Interviewer: What kind of surface does the binder cover on its target, Protein G12 from Hermetia illucens?

Designer: A mostly helical one, where leucines, isoleucines and aromatic side chains form a hydrophobic patch bordered by acidic residues. The binder lays two helices across it. All the structures and outcomes here are computed predictions, not measurements.

Interviewer: The target's sequence is: MKVLALVLAAVALCSAAPREEGPGCRAPNGGGLVPVLEEFIDMIPLDQVLEILLTAITSDPEVQTVMEYLSGEEFHGILLSIKNDPEFNDLISFCCQELYIDAAYYINFVLGILGFPEIRSDRAYRAGGLKGMLDEILALVPLDALESLLNEKLATDYYLQLAFKKINSDEFGAVIERLQANVAYVDMKDRLRGYGVDVDGIIDFINKIFHR

The starting minibinder's sequence is: HLSPKEKAKKKRKKRLKIMSKWYKVLLFFARELLAFREEELAELEEELADGDGDDDEEIKAKIKKLKARIKTMKKIIKKHTKKHEDVKAEIKQ

Co-folded model of the target and the binder:
Amino acid sequence: MKVLALVLAAVALCSAAPREEGPGCRAPNGGGLVPVLEEFIDMIPLDQVLEILLTAITSDPEVQTVMEYLSGEEFHGILLSIKNDPEFNDLISFCCQELYIDAAYYINFVLGILGFPEIRSDRAYRAGGLKGMLDEILALVPLDALESLLNEKLATDYYLQLAFKKINSDEFGAVIERLQANVAYVDMKDRLRGYGVDVDGIIDFINKIFHR
Amino acid sequence: HLSPKEKAKKKRKKRLKIMSKWYKVLLFFARELLAFREEELAELEEELADGDGDDDEEIKAKIKKLKARIKTMKKIIKKHTKKHEDVKAEIKQ
């Protein structure tokens, strides 16, 4: 269930966009996927989650090591290869035009911060604090309630149904296959495994959720 | 030629610069969440003012809860903004 917390952090990135009226991604009459995602996010005490994250950045050496890696050339290269993928750009356009989510805004903001000079990280392996942080966040997430809401919305909400169709499409699958073949991405998974992250369990859970 | 002490200081300064940038990212999203909550509050307050009174007690309960969330979030943002400024100050030493 650590994956659900991470997925919801990414969804919080999308749902924290009170600027849905931006020139690129108009939401007619407040529609689209955002209101649905807001219902999921309202079940999570995000203020407490953010407190845990902000505290860990300044105090936990393993979290700091992971953040150093994520600020480095290898992770930045993974993000650039995805950003430059033509079918990924079609998916960004789909998010904007059909789901009314400006995913490019959040991606460009993160890339802008990470685009400063190359930083080479030590490859020192250490386990412990990251798992503890993830477990603490997971304990705040009401997984049964979220699953019940997911089942309800998948049966009733046009935009969530449309998002799930797209995730299961050949176009999305092709982007995922190229990512899975990326040597830097494979190395990233190995590094996360070294930090004690159950990467394979996370991937299996994501597949179970999105291939329903 | 750097002594072991000077090497450790340079490595810590590099780490602090990386942490400062990720602090910027997290505080950005925290402030975006606060702005969303404040807009939601304004919408609820408008709904209360425009309503016939049918749902007034339910709306008032939502407003009270939301105001408490906003207060907590402002406190968290203030605390960690100060911590971020301390990190930036240490980088400059």
């Amino acid at each position: 269930m650590k994956v659900l917390a991470l997925v919801l952090a990414a969804v919080a990135l999308c749902s924290a966009a009170p600027r849905e009226e931006g020139p690129g991604c108009r939401a007619p009459n407040g529609g689209g996927l955002v209101p649905v995602l807001e219902e999921f996010i309202d079940m999570i005490p995000l203020d407490q989650v953010l407190e845990i994250l902000l505290t860990a950045i300044t105090s936990d050496p393993e979290v700091q090591t992971v953040m150093e890696y994520l600020s480095g050339e290898e992770f930045h290269g993974i993000l650039l290869s995805i950003k430059n993928d033509p079918e990924f750009n079609d998916l960004i356009s789909f998010c904007c035009q059909e789901l009314y989510i400006d995913a490019a805004y959040y991606i460009n903001f993160v890339l802008g911060i990470l685009g400063f000079p190359e930083i080479r990280s030590d490859r020192a392996y250490r386990a412990g604090g990251l798992k503890g942080m993830l477990d603490e966040i997971l304990a705040l997430v009401p997984l049964d309630a979220l699953e019940s809401l997911l089942n309800e919305k998948l049966a009733t909400d046009y935009y969530l149904q449309l998002a799930f169709k797209k995730i299961n499409s050949d176009e999305f699958g092709a982007v995922i296959e190229r990512l899975q073949a990326n040597v830097a991405y494979v190395d990233m998974k190995d590094r996360l495994r070294g930090y004690g992250v159950d990467v394979d369990g996370i991937i299996d859970f994501i597949n179970k959720i999105f291939h329903r | 030629h750097l002594s072991p002490k000077e090497k450790a200081k340079k490595k810590r300064k590099k780490r602090l610069k990386i942490m400062s940038k990720w602090y910027k990212v997290l505080l950005f999203f925290a402030r975006e969440l606060l702005a969303f909550r404040e807009e939601e509050l304004a919408e609820l307050e408008e709904e209360l003012a425009d309503g016939d009174g049918d749902d007034d007690e339910e709306i008032k309960a939502k407003i009270k809860k939301l105001k408490a969330r906003i207060k907590t979030m402002k406190k968290i943002i203030k605390k960690h903004t100060k911590k971020h400024e301390d990190v930036k100050a240490e980088i400059k030493q």

Every substitution is in the binder, beginning with V25I, where the valine rests against the target's I113. Would the binder be predicted to hold on more firmly?

Designer: No, about as firmly as before. The isoleucine also reaches the target's V110 and L114, but contacts elsewhere come and go, which may cancel any benefit. The starting design remains the running best.

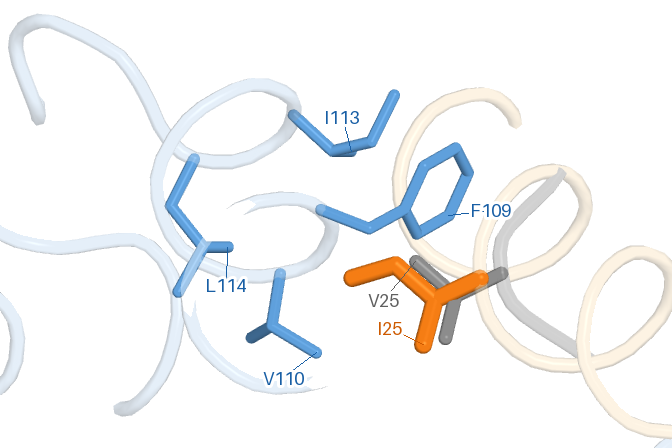
V25I is shown with the old side chain gray, the new one orange, and target residues F109, V110, I113 and L114 blue. Each close-up shows one of several predicted models, with close polar atoms joined by dashes; the text goes by what most predictions agree on, which may be fewer bonds.

Interviewer: Suppose M19Q, F29Y and E39R are swapped in. M19 touches the target's I57, Q64 and M67, F29 touches its L13, and E39 has no steady partner. Is that an upgrade for binding?

Designer: Yes, a predicted upgrade, and the new running best. Q19 keeps only the target's I57, Y29 stays on its L13, and R39 forms a salt bridge with its E38. Trading a negative charge for a positive one beside an acidic surface plausibly helps, though no single substitution can take the credit.

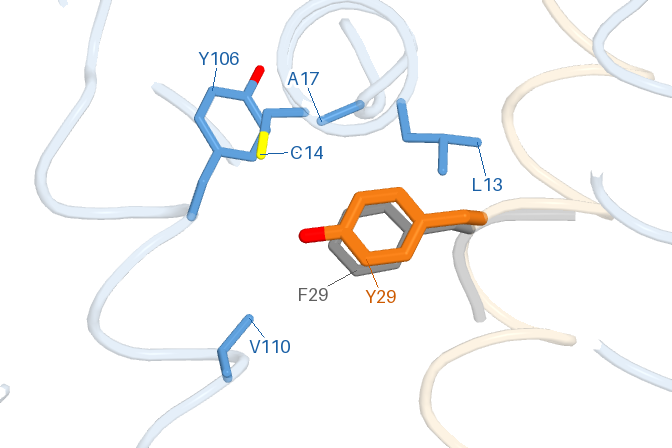
F29Y is shown with target residues L13, C14, A17, Y106 and V110.

Interviewer: Judge H80M, in the second helix, where the histidine hydrogen-bonds to the target's E51 and leans on its L54. Does predicted binding drop?

Designer: Yes, it drops sharply, so the running best stands. The binder can no longer be placed on the target with confidence, leaving no new contacts to read. Methionine cannot donate that hydrogen bond, and the histidine may be an anchor for this helix.

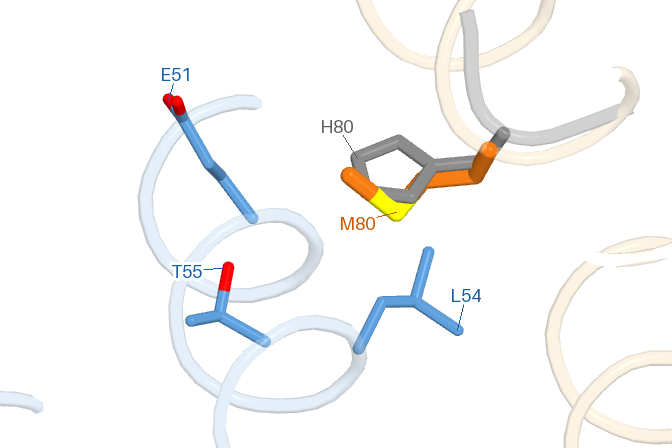
H80M is shown with target residues E51, L54 and T55.

Interviewer: Suppose K21T, A30F and T72K are present. K21 lies against the target's F116 and P117, while A30 only grazes its L50, and T72 its D47. Does this become a poorer binder?

Designer: Yes, a far poorer one in the prediction, and none of these is kept. T21 and K72 have no lasting contacts, while F30 presses on the target's D47, L50, E51 and L54. The salt bridge from binder K79 to target E51 disappears. The large ring may crowd a spot that suits alanine, but the other substitutions could share the blame.

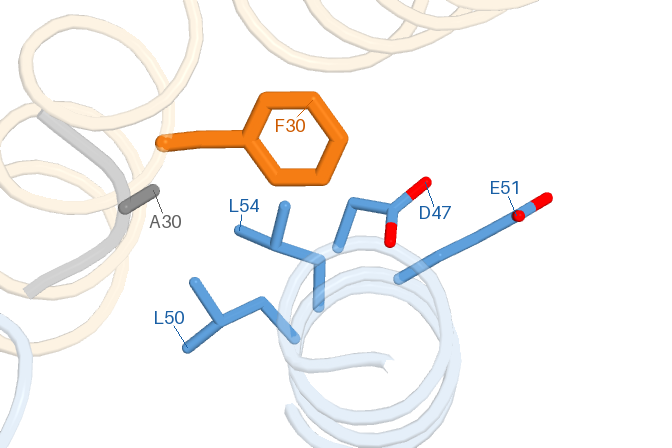
A30F is shown with target residues D47, L50, E51 and L54.

Interviewer: E40 sits close to the target's D42, which is also negative. How would you classify the effect of E40K on predicted affinity: enhancing, neutral or detrimental?

Designer: Enhancing, and it joins the running best. The lysine only brushes the target's E38, so the likely benefit is relief from repulsion. Elsewhere, binder K14 gains a salt bridge with target E68, and binder F28 and Y29 reach target Y105 and Y106 respectively.

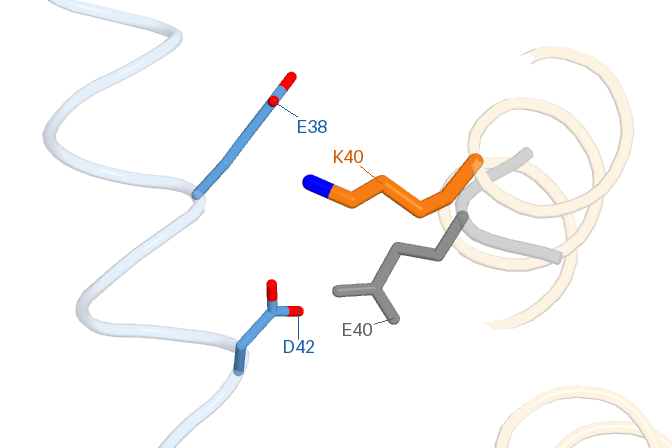
E40K is shown with target residues E38 and D42.

Interviewer: The next round combines L27Y, F36N and H80N. L27 rests on the target's L54, F36 on its E38, and H80 engages its E51 and L54. Would the modelled grip be firmer?

Designer: No, far less firm, and the running best is unchanged. No reliable bound arrangement emerges. Asparagine can donate hydrogen bonds, but it may lack the reach and flat packing surface of histidine. The changes at 27 and 36 could also be responsible.

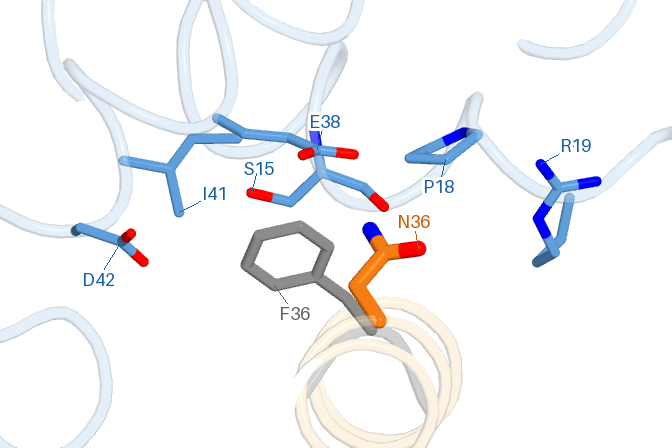
F36N is shown with the variant laid onto the earlier design's pose, near target residues P18, E38, I41 and D42.

Interviewer: Say F28Y, E32I and H80F go in. F28 lies against the target's Y105 and F109, E32 skims its Y105, and H80 bonds to its E51 beside L54. Is that an upgrade?

Designer: No, a large predicted downgrade, so they are dropped. Y28 hydrogen-bonds to the target's Y105 and keeps its F109, while I32 just reaches its A16 and A17. F80 sits on the target's L54 and T55 but cannot hydrogen-bond to its E51. That loss is a reasonable suspect given H80M, although it isn't isolated here.

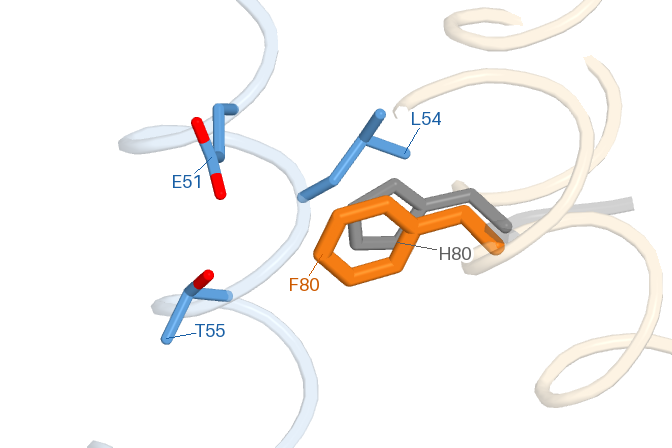
H80F is shown with target residues E51, L54 and T55.

Interviewer: Judge L26F with E32Q and R37I. L26 nestles among the target's L53, L54 and I57, E32 lightly touches its Y105, and R37 forms a salt bridge with its D47. Does binding drop?

Designer: Yes, it is predicted to drop, and the running best stays. F26 adds the target's M67 to its neighbours and Q32 meets its P18, but I37 has no steady partner. Losing the salt bridge may outweigh the extra packing, or the ring may fit less well than leucine.

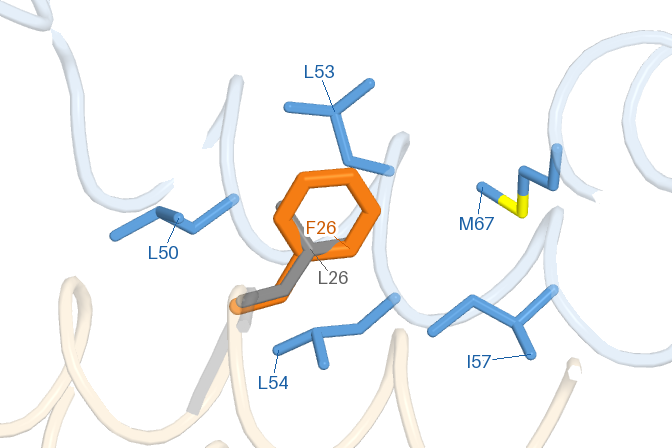
L26F is shown with target residues L50, L53, L54, I57 and M67.

Interviewer: Suppose the binder carries K24F, I76N and H80Y. K24 touches the target's I113, I76 its D47, and H80 its E51 and L54. Is it expected to be a poorer binder?

Designer: Yes, a much poorer one, so nothing carries forward. F24 contacts the target's F109 and I113, and N76 hydrogen-bonds to its E51. Y80 lies on the target's E51, L54 and T55, hydrogen-bonding to that threonine. These contacts look reasonable and don't explain the fall by themselves, but the result fits a specific need for histidine's geometry at 80.

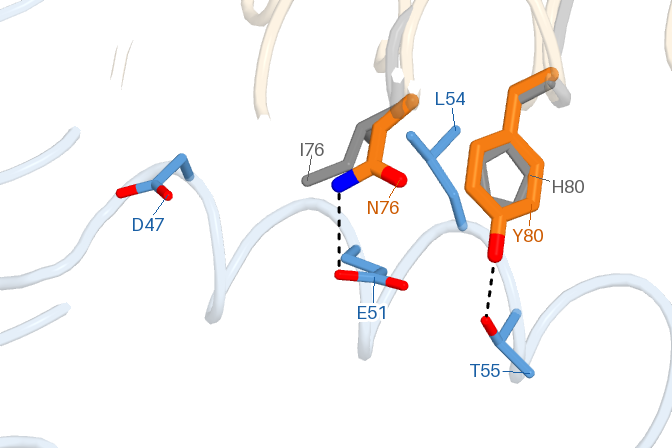
H80Y and I76N are shown with target residues D47, E51, L54 and T55.

Interviewer: Now take W22F, V25I and Y29F. W22 sits among the target's I57, M67, L70 and L114, hydrogen-bonding to its S71 and the backbone of its M67. V25 touches the target's I113, and Y29 its L13 and Y106. Is the effect on computed affinity enhancing, neutral or detrimental?

Designer: Enhancing, and this becomes the running best. F22 keeps the same hydrophobic neighbours without the hydrogen bonds. I25 adds the target's L114, and F29 adds its C14 and V110. Together they may fit the nonpolar patch more closely. V25I alone makes little difference in the starting design, so the gain probably involves the others or the combination.

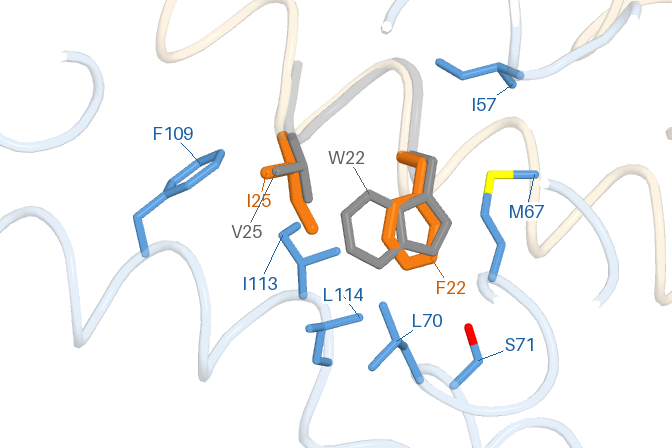
W22F and V25I are shown with target residues I57, M67, L70, S71, I113 and L114.

Interviewer: Y23 covers the target's L54, I57 and T58, K24 its I113, and L26 its L53, L54 and I57. With Y23M, K24D and L26M, would the binder hold on more firmly?

Designer: No, about as firmly, by the prediction, so the running best is retained. M23 gives up the target's L54, while D24 and M26 keep their predecessors' partners. Methionine is flexible and hydrophobic, which probably lets it cover much the same surface.

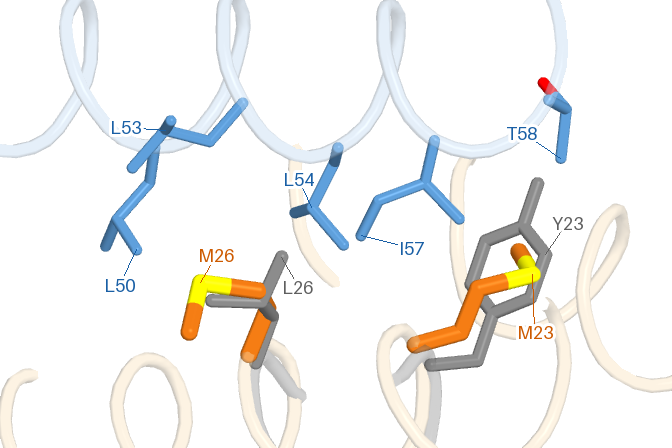
L26M and Y23M are shown with target residues L50, L53, L54, I57 and T58.

Interviewer: Suppose K14R, E32Q and K40E are swapped in. K14 touches the target's I119. In the running best, E32 hydrogen-bonds to the target's Y105 and also touches its Y106, and K40 forms a salt bridge with its D42. An upgrade?

Designer: No, the prediction is more of a wash, and they aren't kept. R14 adds the target's E118, Q32 merely grazes its A16, and E40 again faces the like charge of its D42. Binder R37 now pairs with that aspartate, which may offset the repulsion. The cost of an acid at 40 seems to depend on its surroundings.

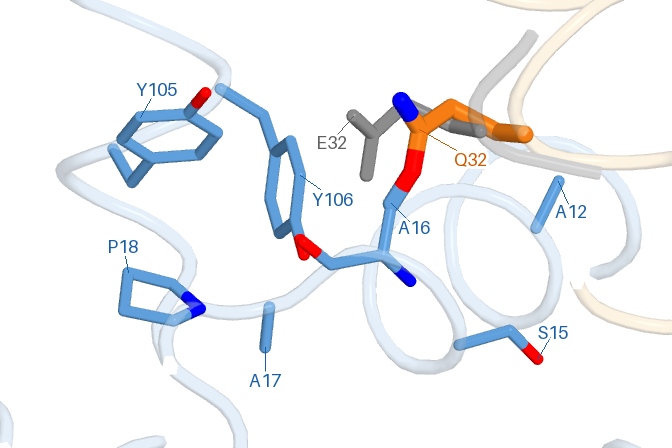
E32Q is shown with target residues A16, P18, Y105 and Y106.

Interviewer: Judge K24T, F29Y and M73F together. K24 meets the target's I113, F29 its L13, C14, Y106 and V110, and M73 its D47 and L50. Does modelled binding drop?

Designer: Yes, it drops, leaving the running best in place. T24 keeps the target's I113, and F73 adds its L46. Y29 loses the target's C14 but hydrogen-bonds to the backbone of its Y106. Binder E32 loses its hydrogen bond and R37 its salt bridge, perhaps because the larger side chains shift the fit. F29Y also appears in an improving round, so it can't simply be blamed.

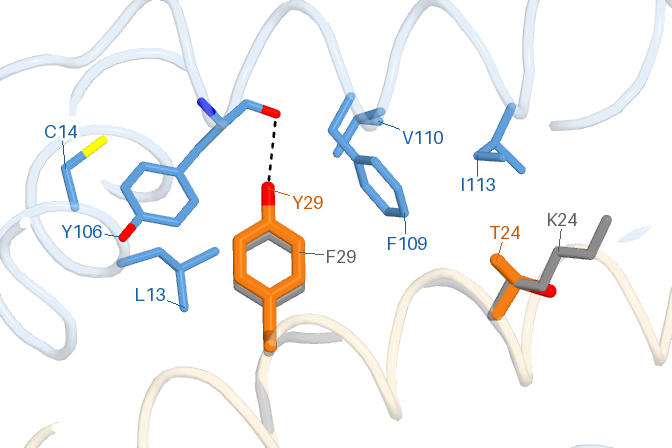
F29Y and K24T are shown with target residues L13, C14, Y106, V110 and I113.

Interviewer: Imagine I18A, L27F and R39H. I18 contacts the target's M67, E68, S71 and E118, L27 its L54, and R39 now only skims its A17 and P18. Would that make a poorer binder?

Designer: No, it is predicted to be about as good, and the running best stands. A18 retains the target's M67 and E68, F27 stays on its L54, and H39 has no stable contact. Binder R15 gains a salt bridge to target E68 and a hydrogen bond to target T65, possibly compensating for the lost packing.

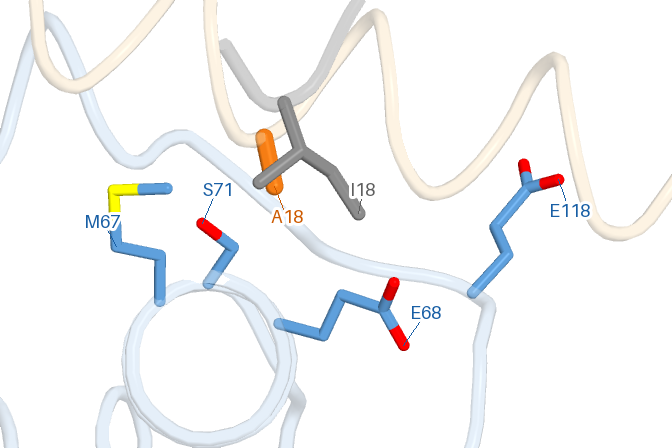
I18A is shown with target residues M67, E68, S71 and E118.

Interviewer: Q19 rests on the target's I57 and T58. Is Q19Y enhancing, neutral or detrimental for predicted affinity?

Designer: Detrimental, so glutamine stays. The tyrosine keeps the target's I57, leaves its T58, and reaches its Q64 and M67, with a hydrogen bond to that glutamine. Those resemble the original methionine's contacts. Bulk in that direction may be unhelpful, though the contacts alone don't explain the loss.

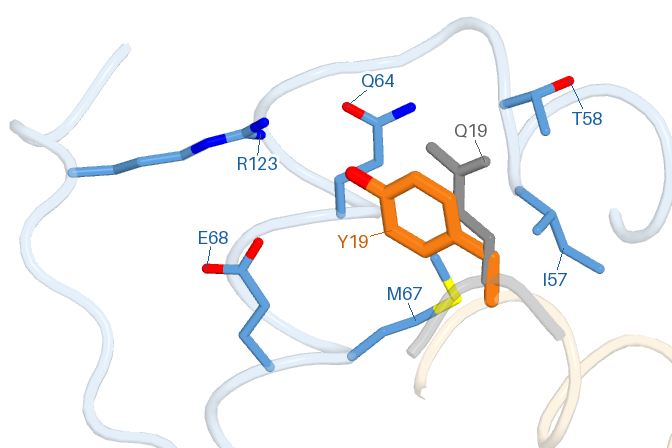
Q19Y is shown with target residues I57, T58, Q64 and M67.

Interviewer: Which design comes out best overall?

Designer: The one carrying M19Q, W22F, V25I, E39R and E40K, with position 29 back at phenylalanine. It is predicted to bind far better than the starting design, and its interface is modelled with confidence. Its sequence is: HLSPKEKAKKKRKKRLKIQSKFYKILLFFARELLAFRERKLAELEEELADGDGDDDEEIKAKIKKLKARIKTMKKIIKKHTKKHEDVKAEIKQ

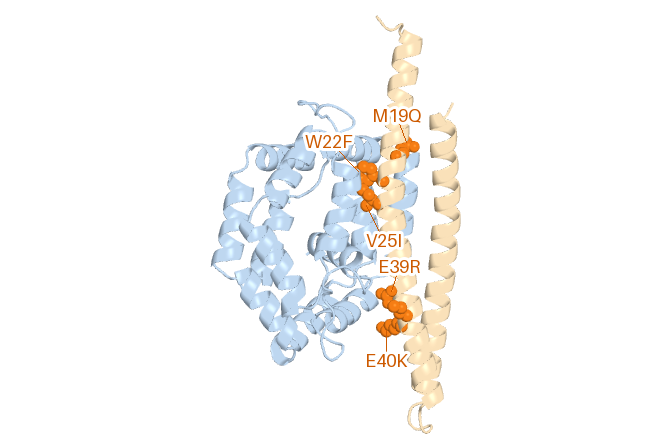
The whole final complex is shown with the target pale blue, the binder pale orange, and the side chains that differ from the start as orange spheres.

Interviewer: So what does this target want from a binder?

Designer: The predictions favor a hydrophobic face along the first helix. Binder F22, Y23 and L26 cover the patch around the target's L54, I57 and M67, while binder I25, F28 and F29 cover its stretch from Y105 to L114. Position 22 can do without hydrogen bonds, and methionine appears tolerated at 23 and 26, as does alanine at 18.

At the acidic border they favor positive side chains, with binder R37, K40 and K79 facing the target's D47, D42 and E51 respectively. On the second helix they favor histidine at 80, bonded to the target's E51 and resting on its L54. Every variant that replaces it fares far worse.

They argue against tyrosine at 19 and an uncompensated acid at 40, and more tentatively against a large ring at 30 or losing the arginine at 37. Extra contacts from a bigger side chain are not, in themselves, a sign of better predicted binding.